# Mutating an antibody Fv against a bacterial cyclic nucleotide-binding domain-containing protein

Target sequence: METGALGKVYQDGEIIVRQGEVGNAMYVIQAGKAEVVEEVNGKSVPLAVLGENDFFGEMALFENQVRSATVRALGAVRVLTVDKKTLLRRIQQDPTLAFRMLEHLCRRVRKLDTELGRIKTAQ

Starting Fv: VH: QVKLVQSGAEVKKPGASVKVSCKASGYTFSYYYFAWVRQAPGQGLEWIGEINRSTGYTNYAQKFQGRATMTADTSTSTVYMELSSLRSEDTAVYYCARENILLPGALVWGQGTTVTVSS VL: DIQMTQSPSSLSASVGDRVTITCQASQDIDYELNWYQQKPGKAPKLLIYYAEWLQSGVPSRFSGSGSGTDYTFTISSLQPEDIATYYCQQFWELPYTFGGGTKVEIK

The predicted pose of the binder on its target:
């Protein structure tokens, strides 16, 4: 793992965010990968693989207080934890941070739209 | 390893400008600021400003507003700080440092660039 | 700007002594404070972030505490290699100001 970086390192398989738990923090992947998994009817459904610069847990900041999915490490991953107050203050200090986050979310939505289209045309 | 390598020492006359470079290598994460901090001989640390390398957004301490200009060249992984209208009290070691945008703390520092302003 | 009042400006102590340095912010900074160590001719080194979290690889004799406006940095047992100047820095609001520094020497 890179020296000279802040953040917590999670080892392979460690849970970073657990579905159904209350949280008031967002997370940003600084290095490595994490897997987003939804528990449906006792079965784990992989939703996405997140990498460097991806963030997760943002829903607790904007909508509800309950985590919508589980996020766990895929190999070693370094993750920054940011609470809502800190995020809002940093955005006020540098508004381009919000623009970068929006760009990232837009890319994620486009990726999901593409996959949905493939699923629909295969049925 | 992440390394910050700064340009060499500068000697300038009052009224001139100086441009210090800081080349950053060994990382791809985009949520970093590069801060500039100076230290006059025998004095403490003074924060000048910061630049978001990814977006070019800058923040300056009021004291340096209008005199300091920070820029980034993403193609060479280099950030720059230019200080204009130099005075003798600008004589200092100028450091670049990498800070996390979300949790500022400078773990990685350049070696420093000595700028001497004398007649 | 947030003013950081660091004290003392210098101190001299014996090996093994407990050393305490304080920083007072001109307003509440809610733990958003770093402590740096700087040896002569070298760049500063981050020891403690968020007032109390020890950076990886930093000896456990270093610690930080405090809240609100008042923060404390402690060396539990001074060692010869701890001769340096120590700085606090707030990162609550721009500009991220430093304290004036505390020069630590061995008697």
């Amino acid at each position: 793992m890179e020296t000279g970086a802040l953040g917590k390192v999670y080892q392979d398989g460690e849970i970073i965010v657990r579905q159904g738990e209350v949280g008031n923090a967002m997370y940003v992947i600084q290095a490595g990968k994490a897997e987003v998994v939804e528990e449906v009817n006792g079965k784990s459904v992989p939703l996405a693989v997140l990498g460097e610069n991806d963030f997760f847990g943002e829903m607790a900041l904007f909508e509800n207080q309950v985590r919508s999915a589980t996020v766990r490490a895929l190999g070693a991953v370094r993750v920054l934890t940011v609470d809502k107050k800190t995020l809002l203050r940093r955005i006020q200090q540098d508004p381009t941070l919000a623009f970068r986050m929006l760009e990232h979310l837009c890319r994620r939505v486009r990726k999901l739209d593409t996959e949905l289209g493939r699923i629909k045309t295969a049925q | 390893q992440v390394k910050l390598v700064q340009s060499g020492a500068e000697v300038k006359k009052p009224g001139a400008s100086v441009k210090v470079s800081c080349k950053a290598s060994g990382y791809t994460f985009s949520y970093y600021y590069f801060a500039w901090v100076r230290q006059a001989p025998g004095q403490g640390l003074e924060w000048i400003g910061e630049i978001n390398r990814s977006t070019g957004y800058t923040n300056y301490a009021q004291k340096f507003q209008g005199r300091a200009t920070m820029t980034a060249d993403t193609s060479t992984s280099t950030v720059y700080m230019e200080l204009s209208s130099l005075r003798s009290e600008d004589t200092a070691v100028y450091y670049c440092a990498r800070e996390n945008i979300l949790l500022p703390g400078a773990l990685v520092w350049g070696q420093g660039t000595t700028v001497t302003v004398s007649s | 700007d947030i003013q950081m009042t660091q004290s003392p400006s210098s101190l001299s102590a014996s090996v093994g002594d407990r050393v305490t340095i304080t920083c007072q912010a001109s307003q509440d900074i809610d733990y958003e404070l770093n402590w740096y160590q700087q040896k002569p001719g070298k760049a500063p080194k981050l020891l403690i972030y968020y007032a109390e979290w020890l950076q990886s690889g930093v000896p456990s004799r270093f610690s930080g505490s405090g809240s609100g406006t008042d923060y404390t940095f402690t060396i539990s047992s001074l060692q010869p290699e701890d001769i340096a100047t120590y700085y606090c820095q707030q990162f609550w609001e721009l500009p991220y100001t430093f304290g004036g520094g505390t020069k630590v020497e061995i008697k």

The site spanned the target's N-terminal loop, a strand surface including V28, L80 and V82, and a largely helical stretch bearing R89, R90, Q93 and D94. Binder residues are marked HC (heavy chain) or LC (light chain), and unmarked residues belong to the target. Numbering is sequential along each chain.

All structures and outcomes here were computed, not measured in a laboratory. Each trial was compared with the parent, the best design up to that point.

## Trial 1: HC L107->D + LC Y96->R

Computed binding went up, and this pair became the parent. In CDR-H3, HC L107 had rested against G4, A5 and L6, which aspartate only grazed. LC R96 kept the tyrosine's hydrogen bond to Q93 but brought positive charge near R90. These contacts did not readily explain the gain.

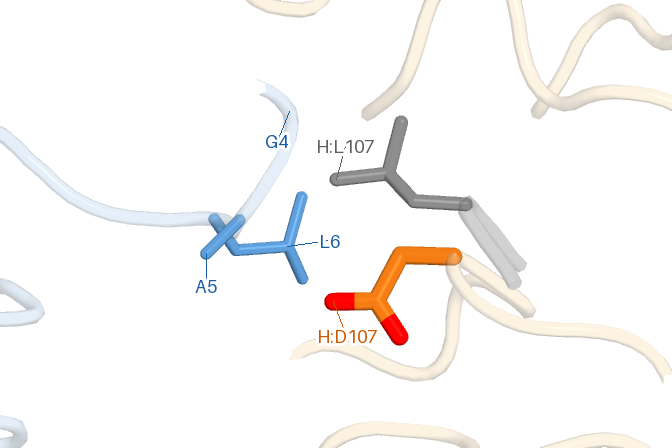
HC L107->D beside G4, A5 and L6, with the old side chain gray, the new one orange and target residues blue. Here and below, any dashes link polar atoms that lie close in one sampled model; a bond that most other predictions lack is treated as absent in the text.

## Trial 2: HC S54->Q + HC Y57->K

This CDR-H2 variant was predicted to bind more weakly and was dropped. Glutamine preserved the serine's hydrogen bond to R100. Lysine, however, only brushed Q93 and D94, whereas the tyrosine had covered D94, P95 and T96. Losing that broad aromatic surface was the likelier cost.

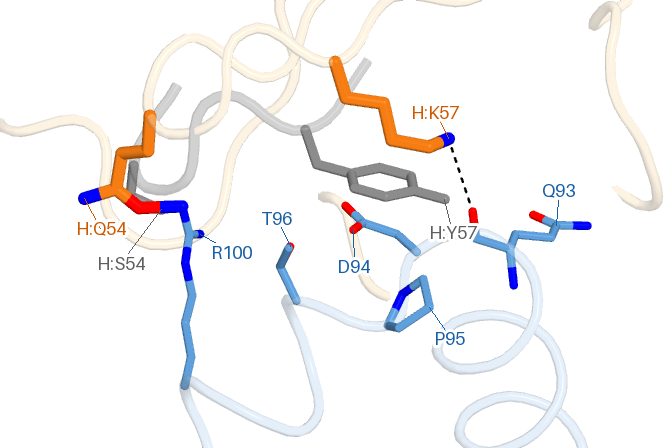
HC Y57->K and HC S54->Q with Q93, D94, P95, T96 and R100.

## Trial 3: LC E32->G + LC Y49->S

The modelled interaction got weaker, so the parent stayed. Glycine removed the CDR-L1 salt bridge to R90, and serine hardly reached L6, where the framework tyrosine had packed. The pose also shifted. Either shortened side chain could have been responsible.

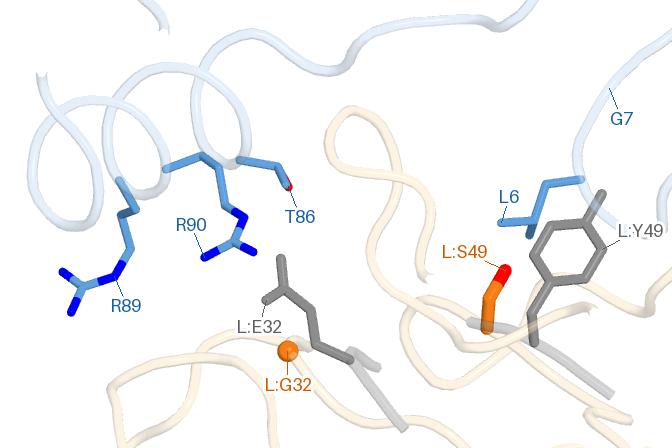
LC Y49->S and LC E32->G with L6, G7, T86, R89 and R90.

## Trial 4: HC N100->R + LC E93->D

These mutations were predicted to be harmful and were discarded. HC N100 had lain against L6, while arginine instead reached E52, N53 and the Q30 backbone in a shifted pose. LC position 93 remained peripheral. A new salt bridge to E52 apparently could not offset losses elsewhere, including HC Y31 against V28 and L97.

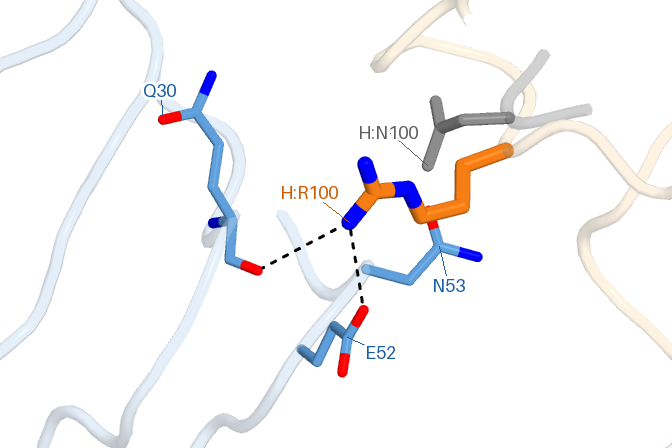
HC N100->R near Q30, E52 and N53, with the old binder overlaid on the new pose.

## Trial 5: HC L102->E + LC R96->W

Computed binding fell sharply, and the parent was retained. HC L102 had nestled against V28, L80, V82 and R90. Glutamate kept only L80 of these, reaching T86 and the D83 backbone instead, and its charge probably suited this greasy patch poorly. Tryptophan also lost the arginine's hydrogen bond to Q93, so the blame could not be assigned to one mutation.

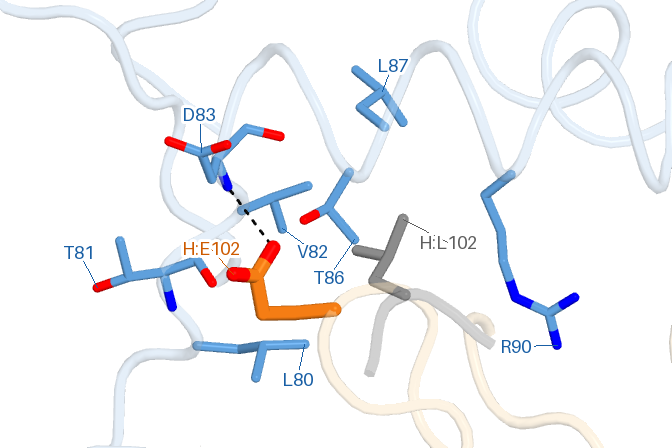
HC L102->E among L80, V82, D83, T86, L87 and R90.

## Trial 6: HC F29->L + HC G105->L

With the two leucines, the modelled interaction weakened, and neither was kept. In CDR-H1, HC F29 had contacted V28, I29, Q30 and N53, but leucine found no stable partner. HC L105 skimmed Q30 and L80, whereas glycine had skimmed L6. The pose moved, perhaps through the lost ring or the added bulk in CDR-H3.

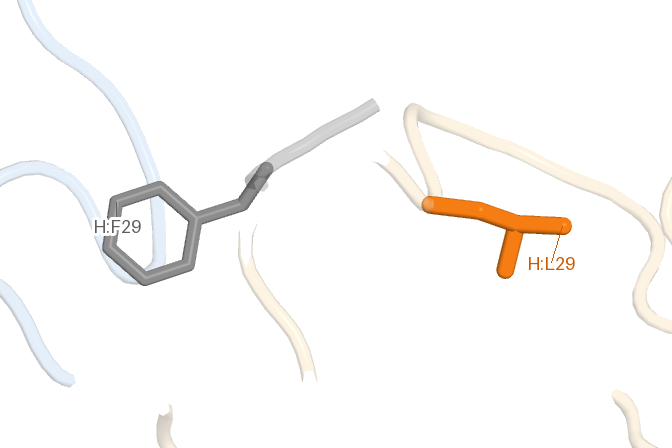
HC F29->L, with the old binder overlaid on the new pose.

## Trial 7: HC S54->V + LC W92->F

The pair was predicted to be harmless but did not displace the parent. Valine still touched R100, without the serine's hydrogen bond. In CDR-L3, phenylalanine preserved the tryptophan's packing against R89 and its backbone bond to Q93. Neither original side chain seemed essential.

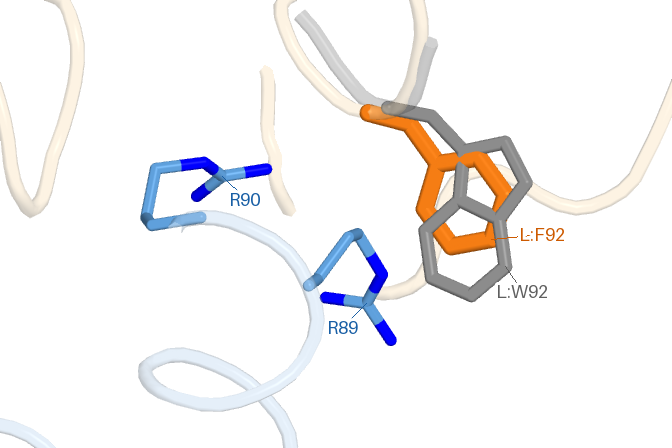
LC W92->F beside R89 and R90.

## Trial 8: LC E32->L + LC Y49->H

Predicted binding was far weaker, and the variant was set aside. Histidine maintained the tyrosine's contact with L6, but leucine could not replace the glutamate's salt bridge to R90. Together with trial 3, this suggested that LC position 32 needed its negative charge, although it was never mutated alone.

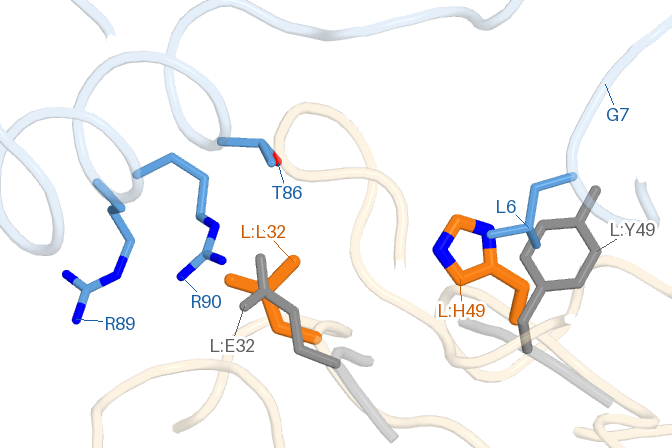
LC E32->L and LC Y49->H with L6, G7, T86, R89 and R90.

## Trial 9: HC G105->A + LC W92->F

This design was predicted to bind more tightly and became the parent. Alanine's methyl group settled against L6, which glycine had scarcely reached. LC F92 again retained contact with R89 and Q93. Because that phenylalanine had been part of a neutral pair in trial 7, alanine was the more plausible source of the gain.

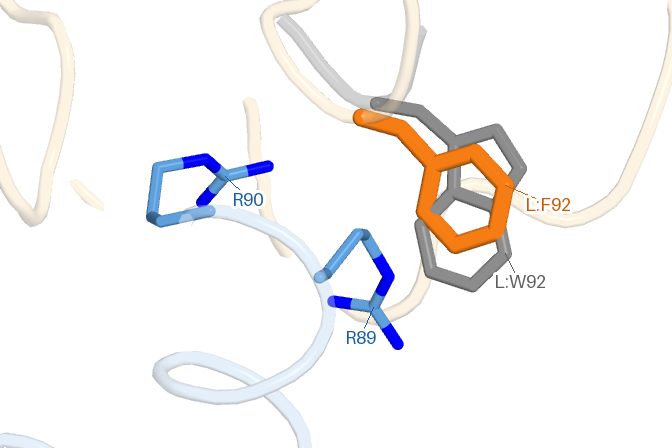
LC W92->F with R89 and R90.

## Trial 10: HC L102->F + LC F92->N

The modelled interaction grew stronger, and both mutations were carried forward. In the parent, HC L102 had leaned on V82 and R90. Phenylalanine reached M26, V28, V82, L87 and L97 while keeping the backbone bond to R90. LC N92 gave up packing against R89 but held its backbone bond to Q93. Fuller occupation of the hydrophobic pocket probably drove the gain, though neither mutation was isolated.

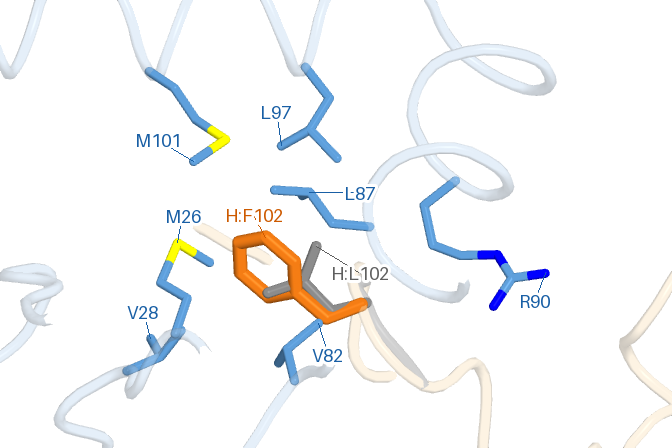
HC L102->F among M26, V28, V82, L87, R90, L97 and M101.

## Trial 11: HC T28->S + HC S30->E

Computed binding stayed about level, leaving the parent in place. Serine lost the threonine's hydrogen bond to E52. HC E30 traded a side-chain hydrogen bond to N53 for a salt bridge to R100. These CDR-H1 changes may have cancelled out, or each may have mattered little.

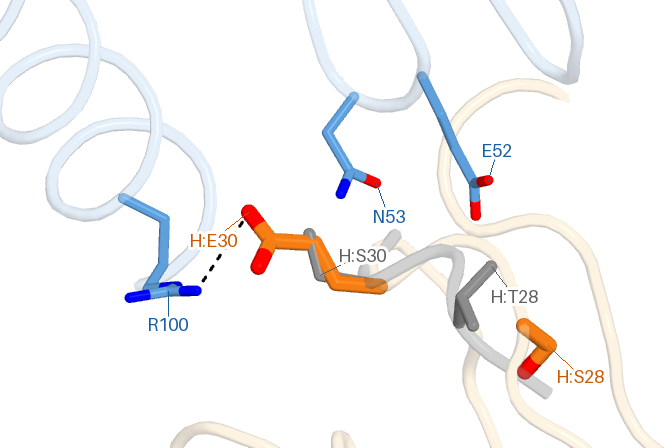
HC S30->E and HC T28->S with E52, N53 and R100.

## Trial 12: HC T28->D + LC N92->R

Little changed in predicted binding, and the pair was not adopted. Aspartate lost the hydrogen bond to E52, but HC Y27 formed one instead. LC R92 packed against R89 despite their like charges and kept the backbone bond to Q93. That bond survived every substitution at LC position 92, which may explain the tolerance there.

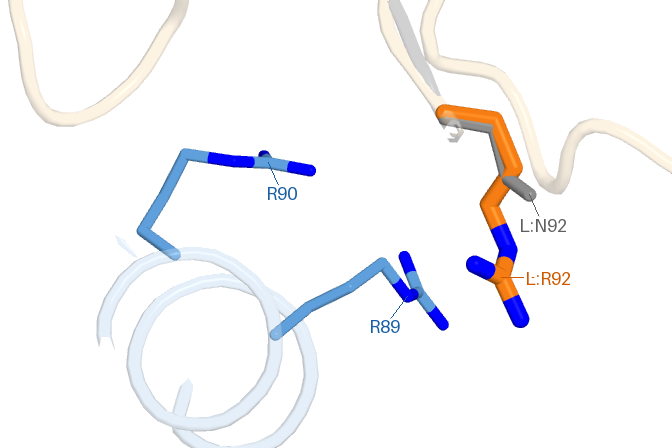
LC N92->R beside R89 and R90.

## Trial 13: HC Y33->K + HC A105->L

This combination was predicted to be very harmful and was rejected. Lysine replaced the tyrosine's hydrogen bond to D94 with a salt bridge, and leucine touched L6 as alanine had. LC Y49 lost a hydrogen bond to the G7 backbone, but the contacts did not account for so large a drop.

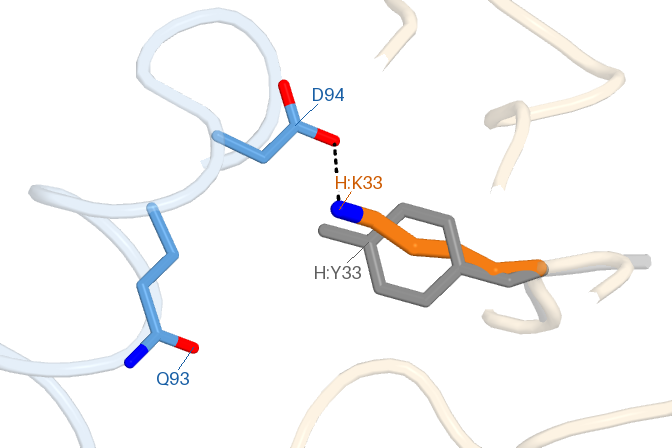
HC Y33->K beside Q93 and D94.

## Trial 14: LC D30->Q + LC Q55->L

The modelled interaction was about as strong as before, so the parent stood. LC Q30 exchanged salt bridges with K85 and R89 for a hydrogen bond to R89. In CDR-L2, leucine swapped a hydrogen bond to the G4 backbone for packing against G4 and A5. Both positions appeared to accept alternative chemistry.

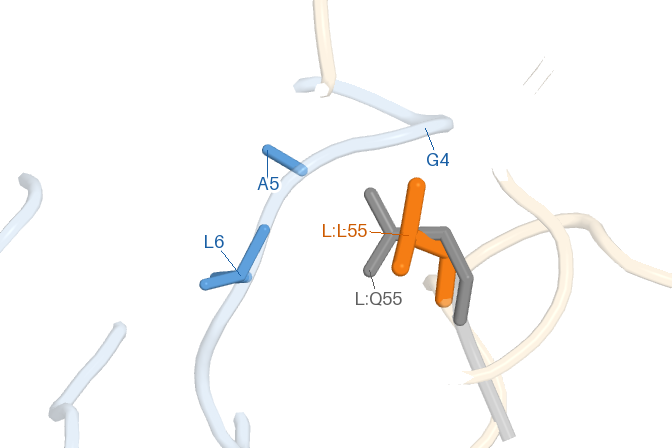
LC Q55->L beside G4, A5 and L6.

## Trial 15: HC F29->L + LC F91->L

Computed binding held roughly steady, and the parent was kept. HC L29 lost the ring's contacts with V28, Q30 and N53. LC L91 stopped packing against R90 but retained its backbone bond there. Tolerance of HC F29->L, albeit in a different parent, cast suspicion on HC L105 in trial 6, a residue also present in trial 13.

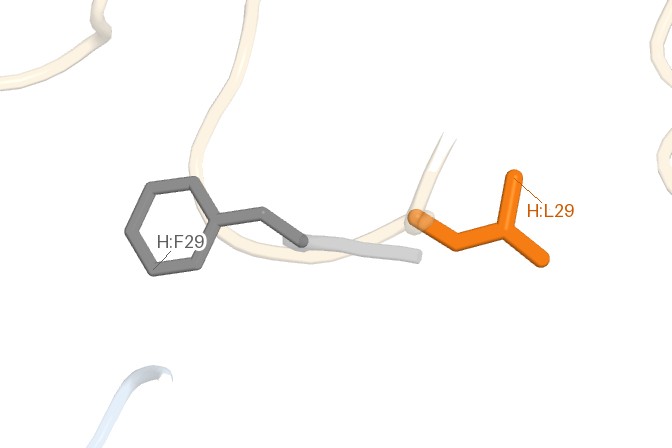
HC F29->L, with the old binder superimposed on the new pose.

## The final design

The best design came from trial 10 and carried HC L102->F + HC G105->A + HC L107->D + LC W92->N + LC Y96->R. It was predicted to bind far more tightly than the starting Fv, with a confidently modelled interface.

Final Fv: VH: QVKLVQSGAEVKKPGASVKVSCKASGYTFSYYYFAWVRQAPGQGLEWIGEINRSTGYTNYAQKFQGRATMTADTSTSTVYMELSSLRSEDTAVYYCARENIFLPAADVWGQGTTVTVSS VL: DIQMTQSPSSLSASVGDRVTITCQASQDIDYELNWYQQKPGKAPKLLIYYAEWLQSGVPSRFSGSGSGTDYTFTISSLQPEDIATYYCQQFNELPRTFGGGTKVEIK

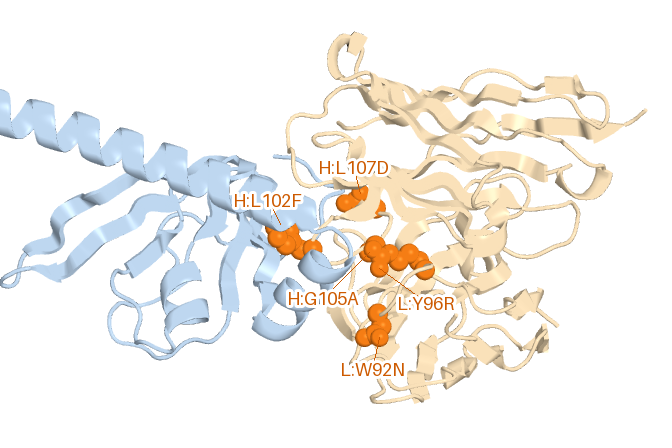
The final complex, with the target pale blue, the binder pale orange and side chains that differ from the start as orange spheres.

## What this target wants from a binder

The predictions favored a large hydrophobic side chain at HC position 102, with phenylalanine filling the pocket of M26, V28, V82, L87 and L97. They also favored glutamate at LC position 32 facing R89 and R90, tyrosine at HC position 57 across D94 to T96, and a small alanine at HC position 105 against L6. The best design retained HC Y33 on D94 and LC Y49 on L6, while HC D107 and LC R96 were supported only as a pair. HC positions 28 and 30 and LC positions 30, 55 and 92 looked permissive.

The predictions disfavored designs that put charge in the hydrophobic pocket, removed the acid at LC position 32, replaced HC Y33 or HC Y57 with lysine, or introduced the bulkier HC R100 or HC L105. Because every mutation came with a partner, these individual preferences remained inferences.